Researcher: The target is a PRD domain protein from Lactobacillus: MKVELYKEFQKYIAKSNYKDELRRVMVYVVSLIHQNKLHPSDIETQILGNHLSEMVNRAKNGKKLEKVDKKIFAKVSQQSLEMSQQVVDFIDNNIGKIAESEKYVLSIHFENMKLD

The starting binder is a nanobody: QVQLQESGGGLVQAGGSLRLSCAASGHVLRLGDMGWFRQAPGKEREFVGAIHLIYVRTSYADSVKDRFTISRDNAKNTVYLEMNNLKPEDTAVYYCAAKRLFSSGELRAENADYWGQGTQVTVSS

A model of the two together, with the target as the first chain:
């Protein structure tokens, strides 16, 4: 199946020092968004594209996102947490290790897509 | 859509204390920073302080540093401004403001996405 990337994602790939890695992550994420029947706005895809680029950069350079208090995320749905865990697992297995906090911060991107 | 509602303003003697509250409602997971600005008559709105809602970092204007404290009650989606050792020059309308998560830069008046209606604080000598 051909997965078309959002146009805002292509902007971040063009700027990236890790174009192939970022593209692979973005293709995976678009698939997840479709499987979960989410419909992000152009603004949401722009914000997510920047965040995925930063995640790949941290994974490639061994940088760790700051720790977060998990209680802040108590209102995030299980769907959004599962989606973000899948992305983190993909990055861990294919690109490089990243901090547990990445799951929680990324989950807000998916949760906000559920809001109109 | 996020709504911000301030409370806690009033009249207080110099040297006294006051605690302002800002309750956020609506799509609160969209918020990244919340903070306080104030505007005295005939002056521009000035930054007082802010808190990053995910990483829990605070910042303050030099004029209020060591006297004002910002804190958060996550369960109530409420940010507080605890003002101690108040001075007549702290007299102003205090506004709660918020910026969307993942937007660039620190909270400033020109990049705030949401504003409360303001609450008057009057410090008498």
């Amino acid at each position: 199946m051909k997965v078309e990337l959002y146009k805002e994602f292509q902007k971040y790939i063009a700027k990236s020092n890790y174009k192939d890695e970022l593209r692979r992550v973005m293709v995976y994420v678009v698939s997840l968004i479709h499987q979960n029947k989410l419909h992000p706005s152009d603004i949401e895809t722009q914000i997510l594209g920047n965040h995925l680029s930063e995640m790949v950069n941290r994974a490639k350079n061994g940088k760790k996102l700051e720790k977060v208090d998990k209680k802040i995320f108590a209102k995030v749905s299980q769907q959004s947490l599962e989606m973000s865990q899948q992305v983190v697992d993909f990055i861990d297995n294919n690109i490089g290790k990243i901090a547990e906090s990445e799951k929680y911060v990324l989950s807000i991107h998916f949760e906000n897509m559920k809001l109109d | 859509q996020v709504q911000l509602q301030e409370s806690g303003g009033g009249l207080v003697q110099a040297g006294g204390s006051l605690r302002l509250s800002c309750a956020a409602s609506g799509h609160v997971l969209r918020l990244g920073d919340m903070g306080w600005f104030r505007q005295a008559p005939g002056k521009e709105r000035e930054f007082v302080g802010a808190i990053h809602l995910i990483y829990v970092r605070t910042s303050y204007a030099d004029s209020v540093k060591d006297r004002f404290t910002i804190s958060r009650d996550n369960a109530k989606n409420t940010v507080y401004l605890e003002m101690n050792n108040l001075k007549p020059e702290d007299t102003a309308v205090y506004y709660c403001a918020a910026k969307r998560l993942f937007s660039s830069g620190e909270l400033r008046a020109e990049n705030a996405d949401y504003w409360g209606q303001g609450t008057q604080v009057t410090v008498s000598s």

Where is the site?

Modeller: It is largely helical. Target I43, I47, I72, V105 and I108 offer hydrophobic surface alongside polar H109, E111 and N112. Target loops add hydrophobic L65, V68, V76 and L115 and acidic E66, D69 and D116. Numbering is sequential along each chain, not an antibody scheme. Every structure and binding outcome here is computed, not measured.

Researcher: Is predicted binding stronger or weaker with L101Y/F102G/S103Y, in the binder's CDR3?

Modeller: Much stronger. Y101 keeps leucine's contact with target I108 and adds packing and a hydrogen bond to H109. G102 gives up phenylalanine's broad hydrophobic contact, but Y103 covers target I47, where serine had no steady partner. Tyrosine plausibly suits this partly polar surface, though no substitution is isolated. This becomes the working design.

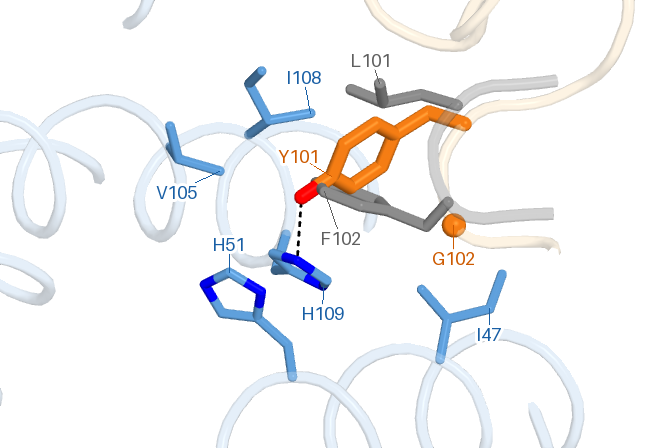
L101Y and F102G near target I47, I108 and H109, with old side chains gray, new ones orange and target residues blue. The close-ups each come from a single predicted structure, whose polar contacts are dashed; a bond that most other predictions lack is treated as absent in the text.

Researcher: Does V28T/Y55F/S104P push modelled affinity up or down?

Modeller: Down sharply, so it is dropped. Binder Y55, in CDR2, lies against target L65, E66 and V68, while binder V28 and S104 have no steady partners. The variant has no reliable placement, so contacts cannot identify the cause.

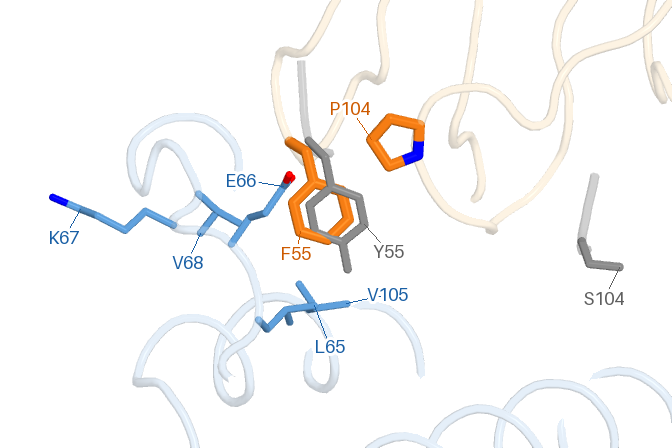
Y55F and S104P, with target L65, E66 and V68.

Researcher: Verdict on V56G/S104P?

Modeller: Beneficial in the prediction, and both carry forward. Neither position steadily touches the target before or after, but binder R30 gains a hydrogen bond to the backbone of target L115. Flexible glycine and rigid proline may reshape the loops. S104P is evidently tolerable in this company.

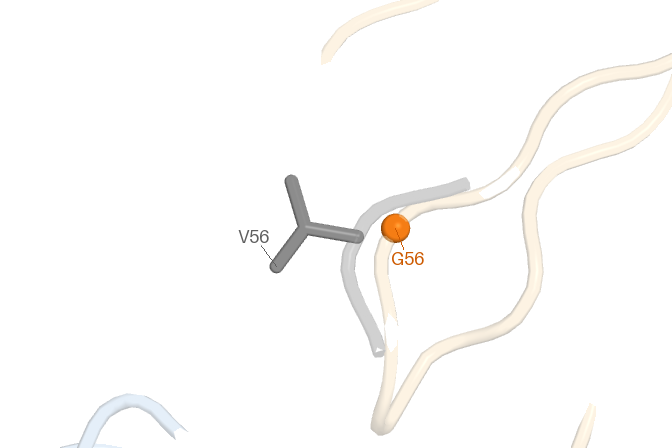
V56G, with no target residue close enough to draw.

Researcher: Pick the word for the expected binding of I54T/Y55R/G102A: stronger or weaker?

Modeller: Far weaker, and the pose changes. Binder position 54 moves from target F73 to I43, position 55 from target L65, E66 and V68 to L115, and position 102 from grazing target I47 to meeting V105. Polar and charged replacements may suit CDR2's mostly hydrophobic patch poorly. The working design stays.

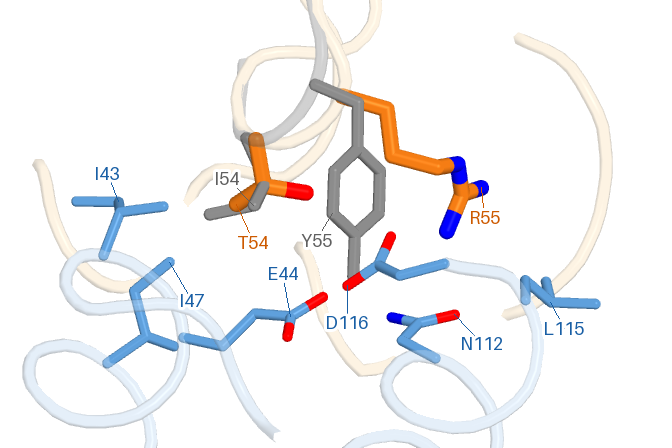
Y55R and I54T near target I43 and L115, with the old binder laid onto the new pose.

Researcher: I'd welcome your opinion on whether L29I/Y55W moves affinity up or down.

Modeller: Up, as modelled. In CDR1, I29 keeps target V76 and trades a backbone hydrogen bond to N112 for packing against I108 and E111. W55 retains tyrosine's partners and also reaches target V105, which binder I54 now meets too. Fuller hydrophobic coverage probably helps, although the credit cannot be divided. Both join the working design.

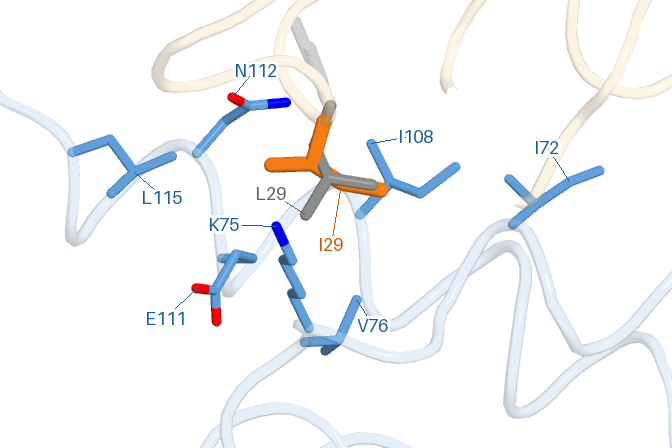
L29I among target V76, I108, E111 and N112.

Researcher: Your verdict on I29V/Y101K?

Modeller: Strongly detrimental by prediction, with no dependable pose, so neither is kept. Valine shortens the side chain resting on target V76, I108 and E111, and lysine replaces the ring on target I108 and H109 with a flexible, charged chain. Either could be responsible.

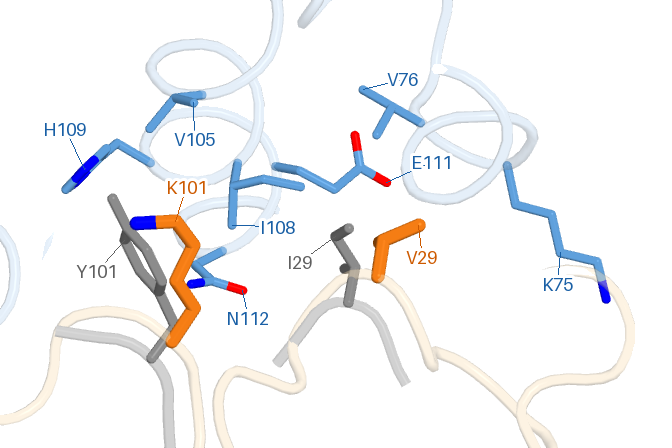
I29V and Y101K with target V76, I108 and H109.

Researcher: Stronger or weaker with I29K/Y101I?

Modeller: Much weaker, the prediction says, and again discarded without a trustworthy pose. Lysine brings charge to a position that packed against target V76 and I108, while isoleucine's side chain cannot hydrogen-bond to target H109. Both are plausible costs.

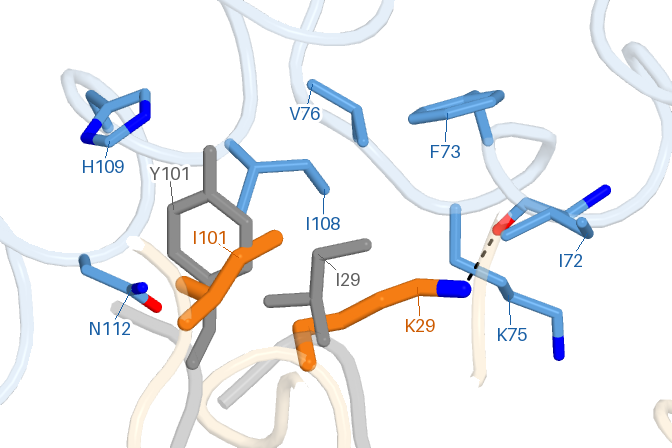
I29K and Y101I with target V76, I108 and H109.

Researcher: Which way does R57Y/Y101H push computed affinity?

Modeller: Far down, and the working design stands. Tyrosine cannot reproduce binder R57's salt bridge with target E66, and histidine offers target I108 and H109 a smaller ring. With the variant's placement uncertain, these explanations remain inferences.

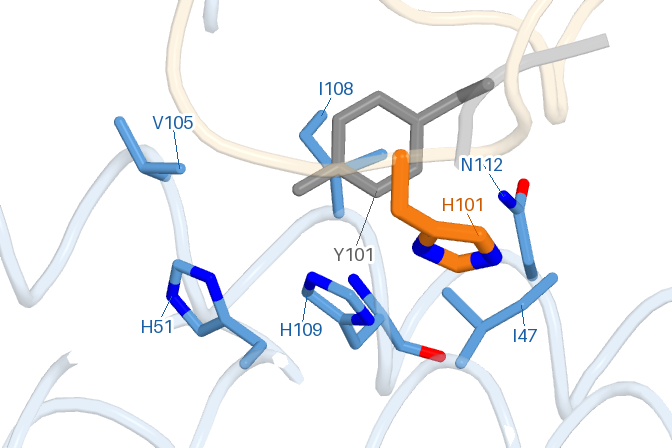
Y101H near target I108 and H109.

Researcher: What is the verdict on I29V/Y101L/Y103V?

Modeller: Very detrimental as modelled, and not adopted. V29 only brushes isoleucine's former partners. L101 holds target I108 but loses H109, and V103 merely grazes target I47, where tyrosine covered I43 and I47. Binder R30 and I54 also lose packing. These smaller side chains seem to underfill the interface despite being hydrophobic.

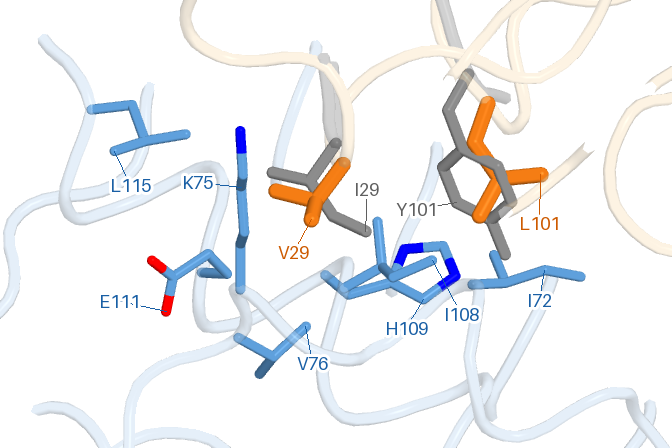
I29V and Y101L with target V76, I108, H109 and E111.

Researcher: Should L53V/R57M/Y103D bind more strongly or more weakly?

Modeller: Far more weakly in the prediction, so it is set aside. Binder L53 only skims target I72, but methionine removes the charge paired with target E66, and aspartate puts an acid where tyrosine met target I43 and I47. Those two look costly, though no credible pose confirms it.

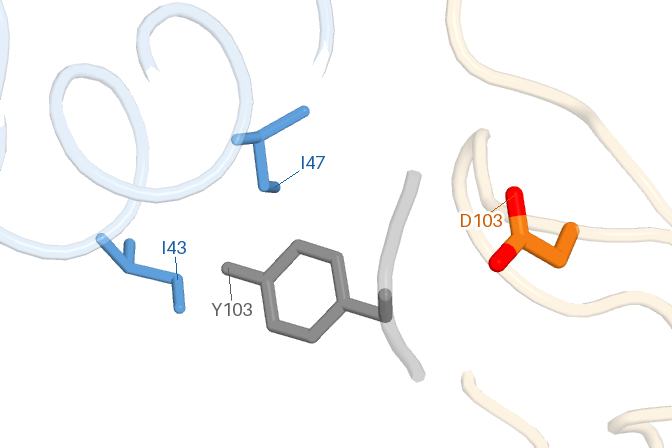
Y103D beside target I43 and I47, with the variant laid onto the earlier design's pose.

Researcher: Does expected affinity go up or down with D33T/I54V?

Modeller: Down, though less steeply, and neither is retained. Binder position 33 has no steady contact either way. I54 sits against target V105 and I108, whereas V54 only grazes them, and binder Y101 loses its hydrogen bond to target H109. Isoleucine's extra carbon may supply necessary reach.

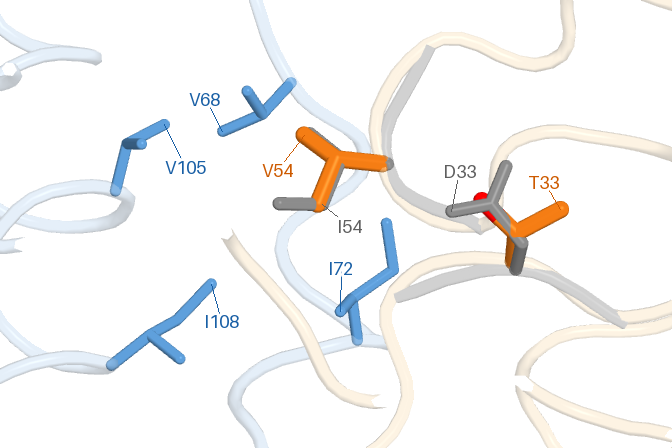
I54V and D33T, with target V68, I72, V105 and I108.

Researcher: Verdict on L53K/Y103W?

Modeller: Predicted to be highly detrimental, and left behind. Lysine adds charge near target I72, and tryptophan may be too bulky for tyrosine's place on target I43 and I47. No settled pose emerges to distinguish these possibilities.

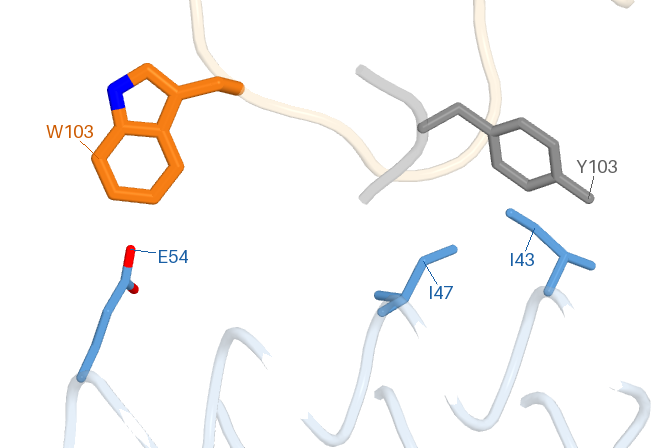
Y103W near target I43, I47 and E54, with the variant laid onto the earlier design's pose.

Researcher: Pick a word for R30H/Y103R: stronger or weaker?

Modeller: Weaker, by a wide computed margin, so the working design remains. Binder R30 packs against target L115, hydrogen-bonds to its backbone and forms a salt bridge with D116. Shorter, mostly neutral histidine is unlikely to do all that, and R103 brings charge to a hydrophobic patch. The variant's own contacts are unresolved.

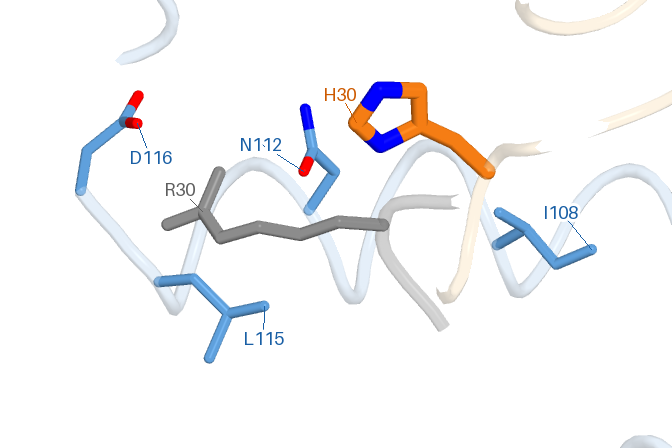
R30H near target L115 and D116.

Researcher: Does I29L/Y101R/Y103I raise or lower affinity?

Modeller: It lowers predicted affinity greatly and is not kept. L29 regains the backbone hydrogen bond to target N112 but loses V76 and E111, while I103 keeps target I43 without I47. Binder R30 loses its hydrogen bond and I54 its packing. R101 preserves tyrosine's contacts, including the bond to target H109, so that bond alone appears insufficient.

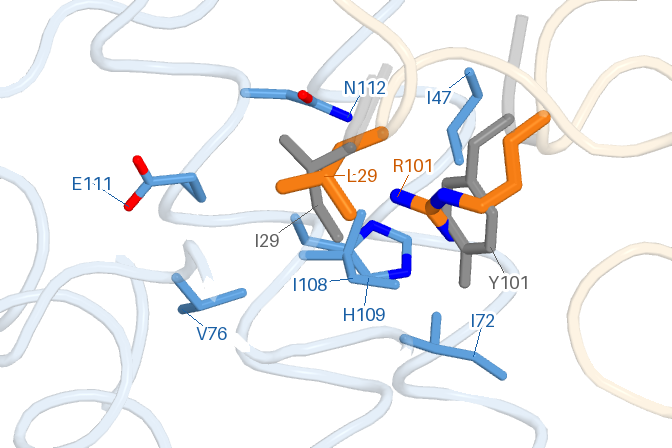
I29L and Y101R with target V76, I108, H109 and N112.

Researcher: And the verdict on L53I/D113A?

Modeller: Detrimental as computed, so this step is not carried forward. Binder position 53 still only skims target I72, and position 113 has no steady contact either way. Binder I29 gains a backbone hydrogen bond to target N112, and binder R100 a salt bridge with target E44, but binder I54 loses target V105 and I108. That packing may outweigh the polar gains.

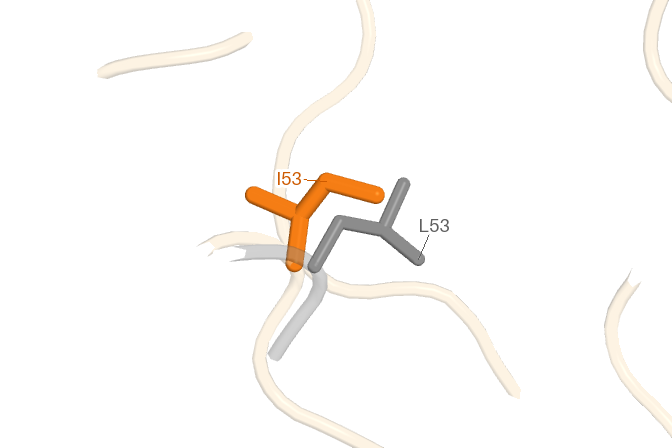
L53I, with no target residue near enough to show.

Researcher: Which design comes out best overall?

Modeller: The one combining L101Y/F102G/S103Y, V56G/S104P and L29I/Y55W, predicted to bind far better than the start through a confidently modelled interface: QVQLQESGGGLVQAGGSLRLSCAASGHVIRLGDMGWFRQAPGKEREFVGAIHLIWGRTSYADSVKDRFTISRDNAKNTVYLEMNNLKPEDTAVYYCAAKRYGYPGELRAENADYWGQGTQVTVSS

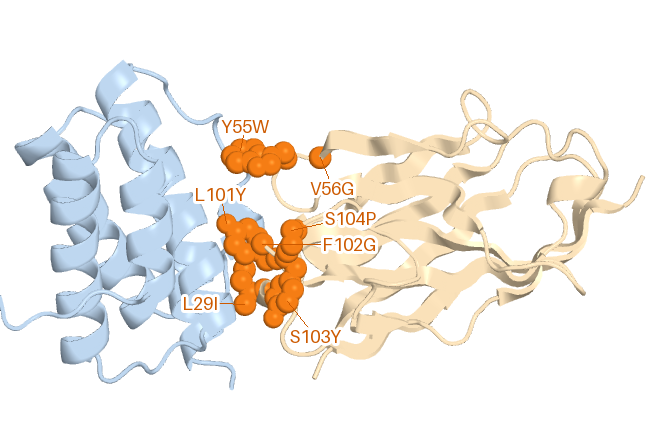
The final complex, with the target pale blue, the binder pale orange and side chains that differ from the start as orange spheres.

Researcher: What does this target want from a binder?

Modeller: The predictions favor well-filled hydrophobic contacts supported by polar ones. In CDR3, that means tyrosine at 101 for target I108 and H109, and at 103 for target I43 and I47. Binder I29 covers target V76, I108 and E111; binder I54 covers target V105 and I108; and binder W55 spans target L65, E66, V68 and V105. Arginines at binder 30 and 57 pair with target D116 and E66, respectively. Binder H27 adds packing on target L115, and framework N74 meets target D69 and I72.

Because substitutions come in groups, individual preferences are inferred. Still, the predictions argue against shrinking the packing side chains, putting charge on the hydrophobic patches, replacing either tyrosine or either arginine, and gaining polar contacts at the expense of binder I54's packing.